# Reading a nanobody interface with ParE

A tyrosine stands out from a helix of the plasmid stabilization system protein ParE, offering both an aromatic face and a hydroxyl group. It belongs to a site that mixes charged and hydrophobic side chains, and our binder for this site is a nanobody.

Target sequence: MEVKVLWSDTALGQLEDIYSYYKEKASPTVARKIVKKLIEVSLILESNPMVGVLEPLLKGRVYGKEYRFLVEKNYKIIYCFNANIVEVMAVFDARQNPEKLKALTD

Starting nanobody: QVQLVESGGGLVQAGGSLRLSCAASGSTSRIEAMGWYRQAPGKQRELVAAILSDGDIDYGDFVKGRFTISRGNAKNTVYLQMNSLSVEDTAVYYCAAAEDDISYLLPKYWGQGTQVTVSS

Computed backbone of the complex, before any changes:
């Protein structure tokens, strides 16, 4: 069975925010390159869904609910894996705001 | 609901050209981006080209100027002109559509695919 990688509405919105930021700061070409790289990194999870580091700030999981993350440059990509589905829950610049992790638990 | 129908695939000799077409029908008013992906046997599906509503275009690195995406007069038709084809271009080519500038990288709508086979 192949693992599917899906992006939550929250994570897609965060990608859109990243795109908009770099489109204005630099160019659409730079913005697409950054967003494409983030998506490409998440697709590693299709073949290796457990490769991410467990996210300690999202404690409270026991079984069937564990959050992991990948890092690309300054970005954290938060995901969970259950029943052959990886769901990307958030993507954000780890330098800016740890409170963005709290929104994932609500 | 959006339905995507591809046409123009087939068998071509190396060095040759093909032109693919894709027509979207149904609830197309929300489609902002359209494009093409391909998948060869045993490989992952990969972006060939996408064209956004503002006319911006994103080509896969392997294209190297050989393919050109264009849009028809209405937003609901796209074309892929493929030139200088090689055996490595043999794949099923899929039309894809998305409702925003980011979603073309994770498309919501897919066609059934059209086979392109390049022989030496």
């Amino acid at each position: 069975m192949e693992v599917k990688v899906l992006w939550s509405d929250t994570a897609l919105g965060q990608l859109e925010d990243i795109y908009s930021y770099y489109k204005e700061k630099a160019s659409p070409t730079v913005a697409r390159k950054i967003v494409k790289k983030l998506i490409e990194v998440s697709l590693i999870l299709e073949s290796n869904p457990m490769v991410g580091v467990l996210e300690p700030l999202l404690k409270g999981r026991v079984y069937g609910k564990e959050y992991r993350f990948l890092v690309e440059k300054n970005y954290k990509i938060i995901y969970c894996f259950n029943a052959n589905i990886v769901e990307v829950m958030a993507v954000f610049d780890a330098r800016q705001n740890p409170e963005k992790l709290k929104a994932l638990t609500d | 609901q959006v339905q995507l129908v591809e046409s123009g695939g087939g068998l071509v000799q190396a060095g040759g050209s093909l032109r693919l077409s894709c027509a979207a029908s149904g609830s197309t008013s929300r489609i902002e981006a359209m494009g093409w992906y391909r998948q060869a046997p045993g490989k992952q599906r990969e972006l060939v080209a996408a064209i956004l509503s503002d006319g911006d275009i994103d080509y896969g690195d392997f294209v190297k100027g050989r393919f050109t995406i264009s849009r028809g007069n209405a937003k609901n038709t796209v074309y892929l002109q493929m030139n200088s084809l090689s055996v490595e271009d043999t794949a099923v080519y899929y039309c894809a559509a998305a409702e925003d500038d980011i979603s073309y990288l994770l498309p919501k709508y897919w066609g059934q695919g059209t086979q392109v086979t390049v022989s030496s």

All structures and outcomes here come from computation, not experiment. Numbering runs sequentially along each chain rather than by an antibody scheme.

At the start, binder D56 and D58 in CDR2 form salt bridges with target R32 and K36, respectively. CDR3 lies against the tyrosine, target Y19, and extends to target W7 and I39. Each variant is compared with the best so far, the working design.

## L106Q

This variant is predicted to bind more loosely than the working design. Binder L106, in CDR3, rests against target W7 and I39, whereas glutamine yields no reliable pose. A polar amide probably suits that hydrophobic patch poorly. Leucine stays.

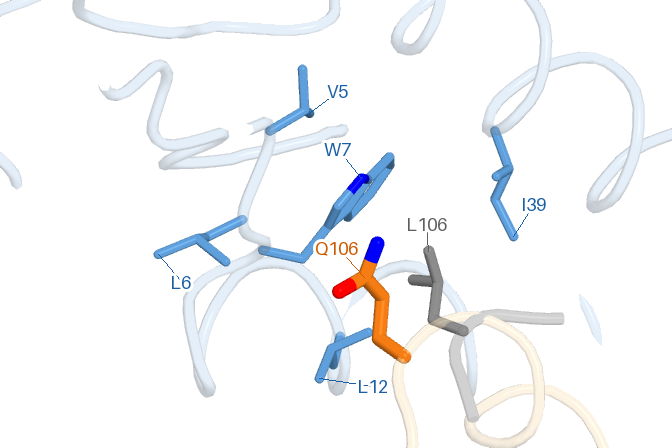
L106Q is shown with the old side chain in gray, the new one in orange, and target residues including W7, L12 and I39 in blue. Dashes in these pictures mark polar contacts in a single prediction; the text goes by what most predictions agree on, which may be fewer bonds.

## I102V

For I102V, predicted binding is higher. In CDR3, isoleucine contacts target E16, Y19 and V35, while valine contacts L15, E16 and Y19. One carbon smaller and still hydrophobic, valine may settle more easily against the helix. The edit is kept.

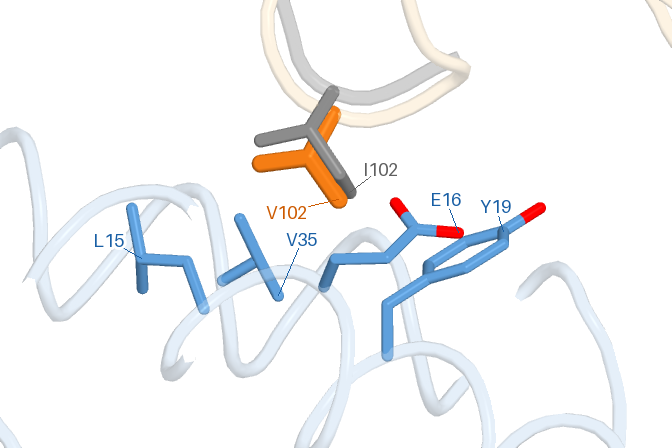
I102V is shown among target L15, E16, Y19 and V35.

## A98G

With A98G, the modelled binder appears to bind more tightly. Neither residue at this CDR3 position makes a lasting target contact, but binder D101 and V102 gain backbone hydrogen bonds to target E16. Glycine's flexibility may let the loop move closer, although D101 also brings its negative charge near E16. The edit carries forward.

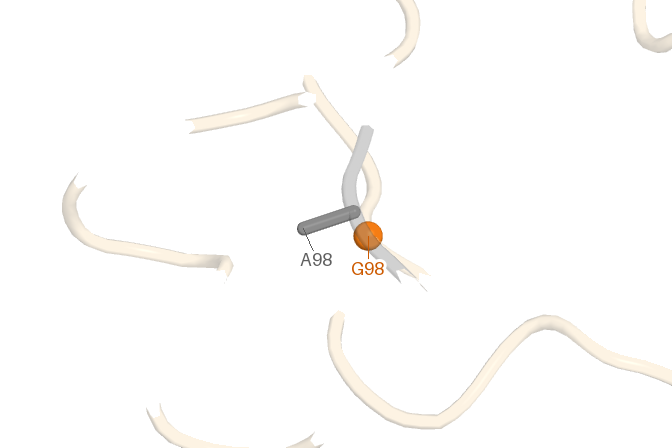
A98G is shown with no target residue near enough to draw.

## D101L

D101L is predicted to strengthen binding. Leucine preserves this CDR3 position's backbone hydrogen bond to target E16 and its contact with Y19, and it lies against E16 without aspartate's repelling charge, a likely reason for the gain.

Elsewhere, binder D54 gains a hydrogen bond to target Y19, while target R32 gains contact with binder D56 and a hydrogen bond to the I57 backbone. Binder V102 loses its backbone bond to E16. L101 joins the working design.

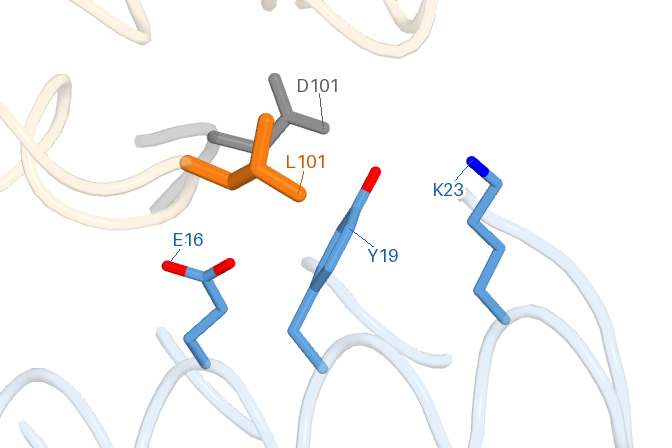
D101L is shown beside target E16, Y19 and K23.

## E32K

This variant is predicted to be on par with the working design. Binder E32, in CDR1, has no stable target partner, while lysine forms a salt bridge with target E16. Binder D54 also settles against target K23. These new contacts bring no clear benefit, so the edit is not adopted.

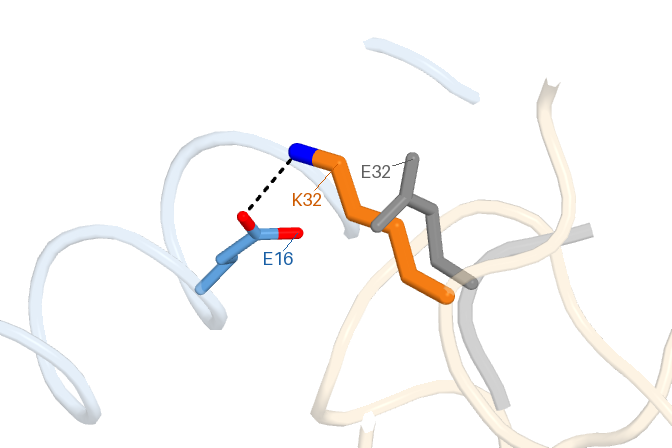
Binder edit E32K is shown with target E16.

## D100T

For D100T, predicted binding is steady. Aspartate at this CDR3 position puts a negative charge near target E16, which neutral threonine only grazes. Removing the repulsion is apparently not enough, and the working design is unchanged.

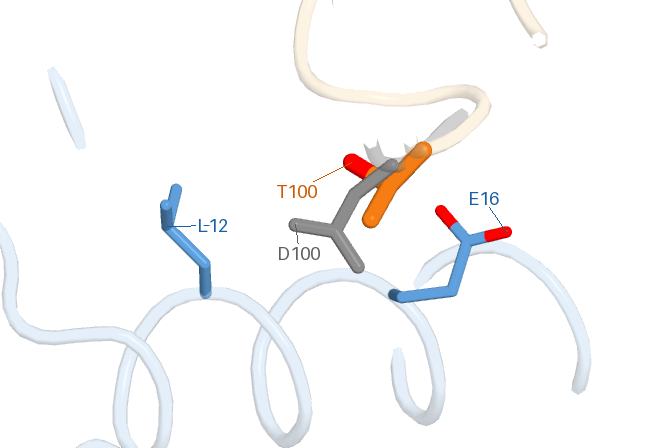
D100T is shown near target L12 and E16.

## D54Q and D56Q

With this pair, the modelled binder appears to bind far less tightly. Both CDR2 aspartates hydrogen-bond to target Y19, and each has a salt bridge: D54 with target K23, and D56 with target R32. The glutamine variant cannot be placed with confidence. Glutamine is longer and uncharged, so the loss of salt bridges is a plausible cause, though neither edit is isolated. Both aspartates stay.

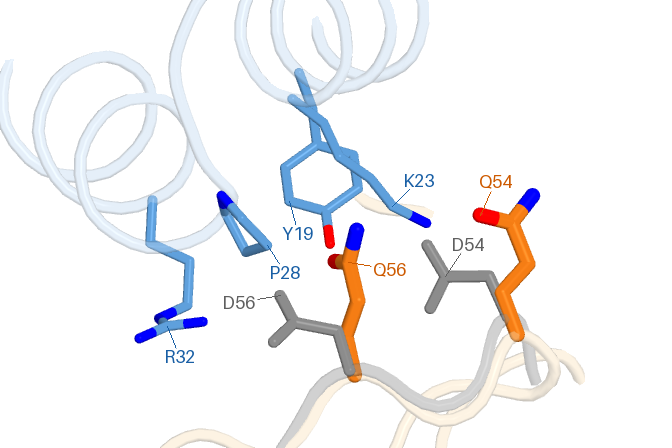
D54Q and D56Q are laid onto the earlier design's pose, near target Y19, K23, P28 and R32.

## Y104F and L105F

These CDR3 edits are predicted to weaken binding greatly. Binder Y104 only brushes target R32 and K36, while L105 sits against K36 and I39. With two phenylalanines, no dependable pose emerges. The missing hydroxyl, the added bulk at 105, or both could be responsible. Neither edit is kept.

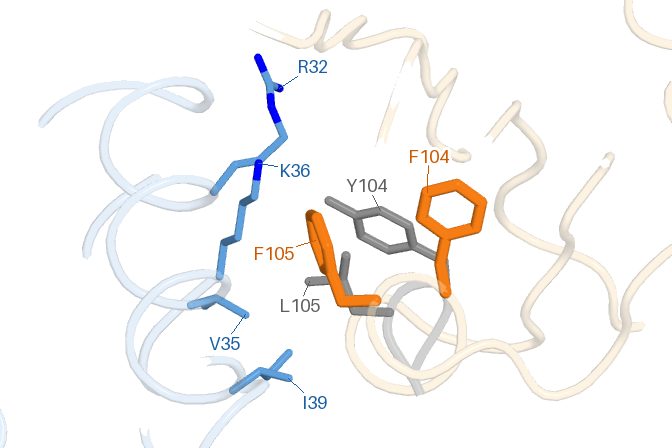
Y104F and L105F are shown with target R32, V35, K36 and I39.

## Y104W

This variant is predicted to bind far more loosely than the working design. Tryptophan presses against target R32, which tyrosine hardly reaches, but binder L101 loses its backbone hydrogen bond to target E16. The larger ring may gain its contact by displacing the loop. Tyrosine remains.

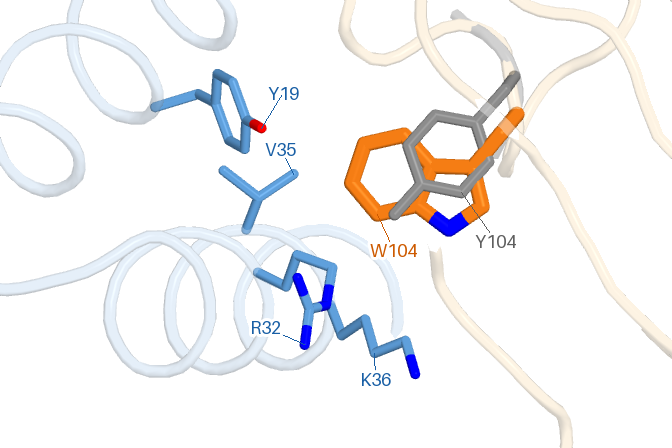
Y104W is shown with target Y19, R32, V35 and K36.

## V102R

For V102R, predicted binding is much lower. In the working design, valine nestles among target L15, E16, Y19 and V35, but with arginine the pose is uncertain. A long, charged side chain probably cannot fit this largely hydrophobic space, even with a glutamate nearby. Valine is retained.

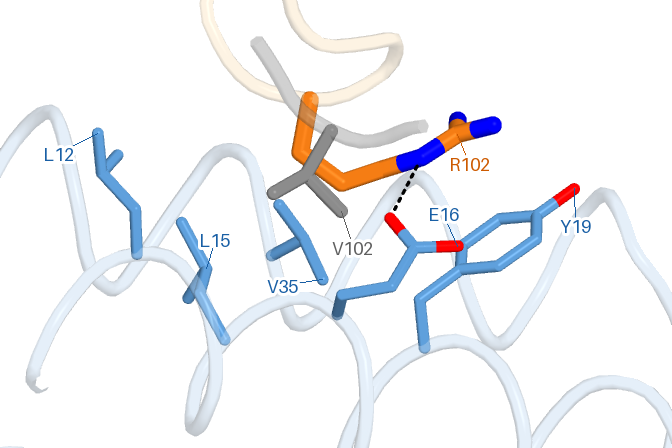
V102R is shown among target L12, L15, E16, Y19 and V35.

## L101Y

With L101Y, the modelled binder appears to bind much less tightly. Like leucine, tyrosine touches target E16 and Y19 and keeps the backbone bond to E16, and binder V102 even regains its own. The losses lie in CDR2: binder D54 no longer hydrogen-bonds to Y19, and target R32 loses its packing with D56 and its bond to the I57 backbone. The ring may keep the two loops from seating together. Leucine stays.

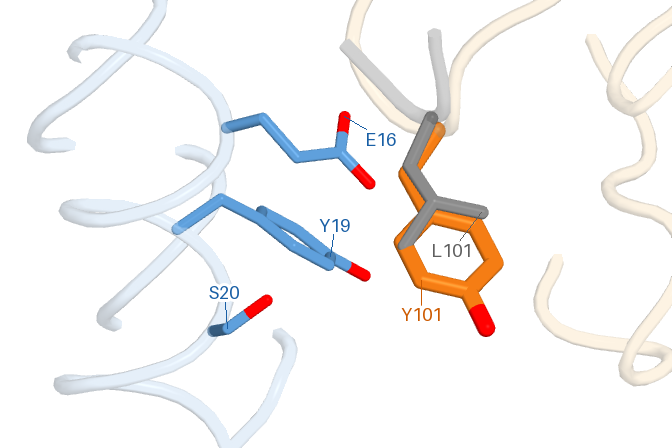
L101Y is shown beside target E16, Y19 and S20.

## L52Y

L52Y is predicted to weaken binding sharply. Binder L52, in CDR2, makes only glancing contact with target Y19, and the tyrosine variant has no trustworthy pose. Light contact need not mean spare room, and crowding is one possible explanation. The edit is dropped.

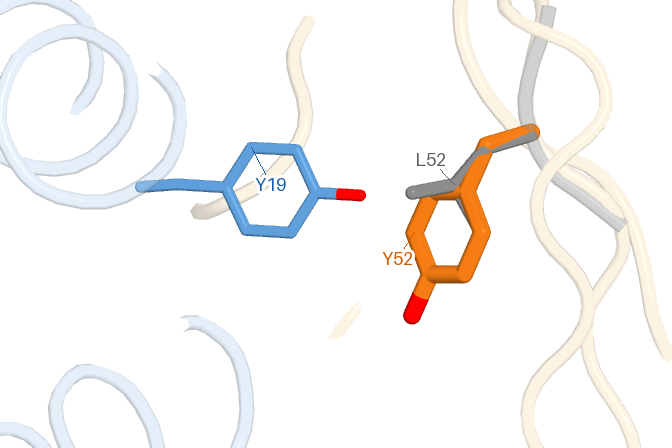
L52Y is laid onto the earlier design's pose, next to target Y19.

## I57V

This variant is expected to bind about as well as the working design. Either residue at this CDR2 position hydrogen-bonds to target R32 through its backbone, which may be why trimming the side chain matters little. I57 remains.

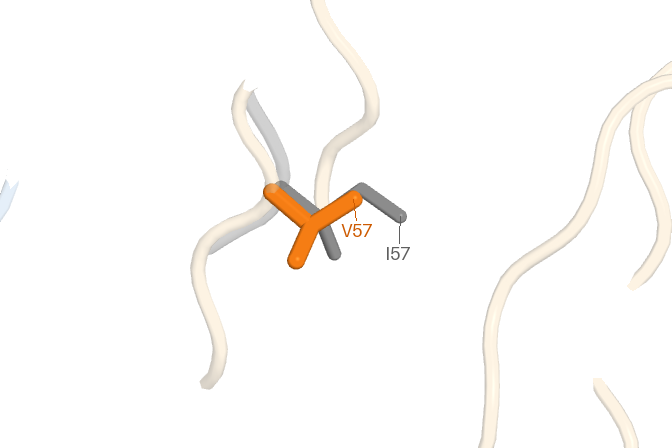
I57V is shown with no target residue close enough to draw.

## L106D

For L106D, predicted binding is far lower. Leucine's contacts with target W7 and I39 disappear, and aspartate ends up near the like charge of target E46. Binder L52 and D100 gain contacts with target Y19 and L12, respectively, without making up the difference. As with glutamine, the result suggests that this position needs a hydrophobic side chain. L106 is retained.

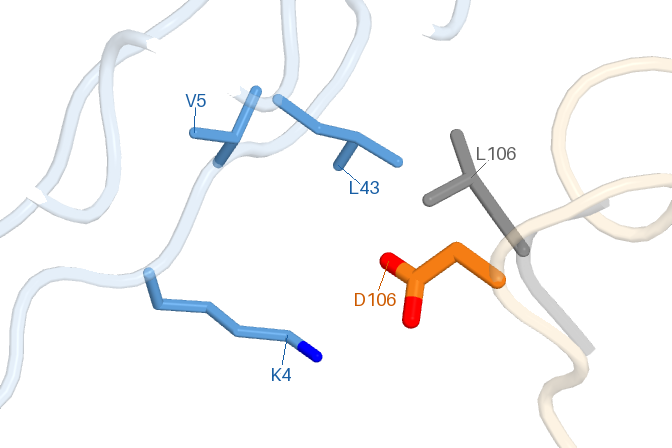
L106D is shown with the old binder laid onto the new pose, near target K4, V5 and L43.

## E32K and D100T

With both edits, the modelled binder appears to bind more tightly. Binder K32 forms the salt bridge to target E16 that E32 lacks, and T100 rests against E16 in place of a repelling aspartate. Binder L52 also closes onto target Y19.

Each edit alone leaves the prediction about level, so the gain belongs to the pair. Perhaps lysine pays off only once a competing negative charge is gone. Both enter the working design.

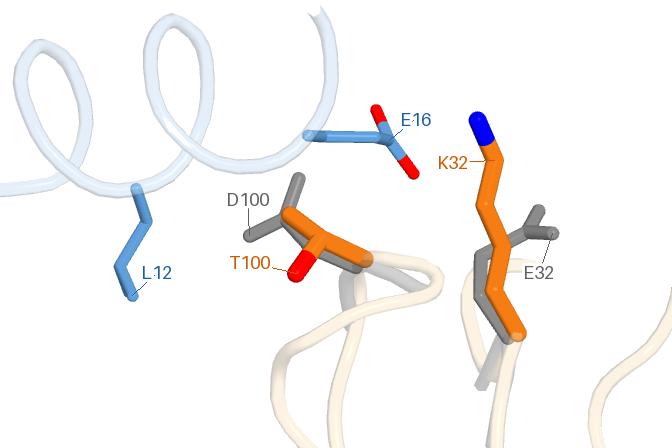
E32K and D100T are shown with target L12 and E16.

## K32T and D54Y

This pair is predicted to weaken binding greatly. Binder T32 loses the salt bridge to target E16 and finds no steady replacement. Binder Y54 merely skims target K23, giving up aspartate's salt bridge there and its hydrogen bond to Y19. Binder L52 also loses its packing with Y19, and D56 its packing and salt bridge with target R32. The lost charge pairs probably matter, but we cannot divide the blame between the edits. Neither is kept.

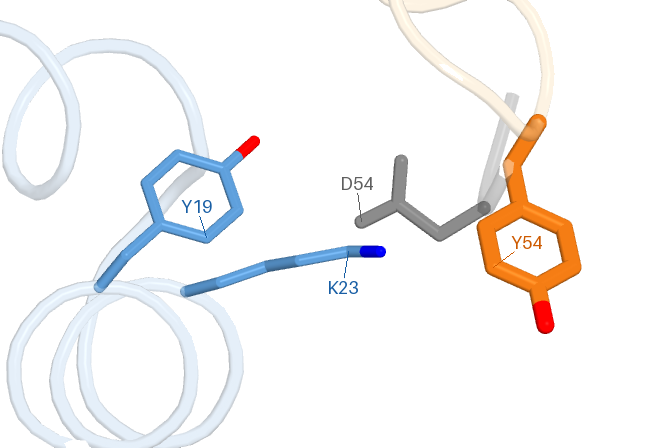
D54Y is shown beside target Y19 and K23.

## The resulting design

The best design carries E32K, A98G, D100T, D101L and I102V. It is predicted to bind far better than the start, and its interface is modelled with confidence.

Final sequence: QVQLVESGGGLVQAGGSLRLSCAASGSTSRIKAMGWYRQAPGKQRELVAAILSDGDIDYGDFVKGRFTISRGNAKNTVYLQMNSLSVEDTAVYYCAAGETLVSYLLPKYWGQGTQVTVSS

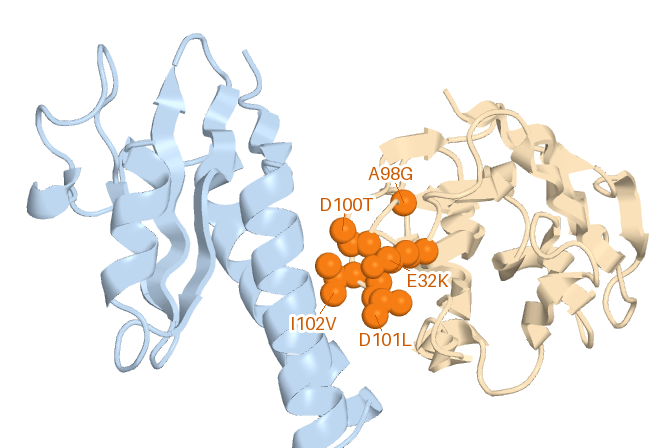
The whole complex is shown with the target in pale blue, the binder in pale orange, and side chains that differ from the start as orange spheres.

## What ParE wants from a binder

The predictions favor an acidic CDR2. Binder D54, D56 and D58 pair with the target's basic K23, R32 and K36, and the first two also hydrogen-bond to target Y19.

In CDR3, they favor aliphatic side chains of modest size: L101 and V102 against target E16 and Y19, L105 against target K36 and I39, and L106 against target W7, L12 and I39. Binder G98 seems to help indirectly. Target E16 is best served by binder K32 and T100 together, along with the L101 backbone.

The predictions argue against acids near target E16, polar residues at binder position 106, arginine at 102, and replacing both D54 and D56 with neutral residues. They also disfavor added aromatic bulk at binder positions 52, 101 and 104, even where the local contacts look intact.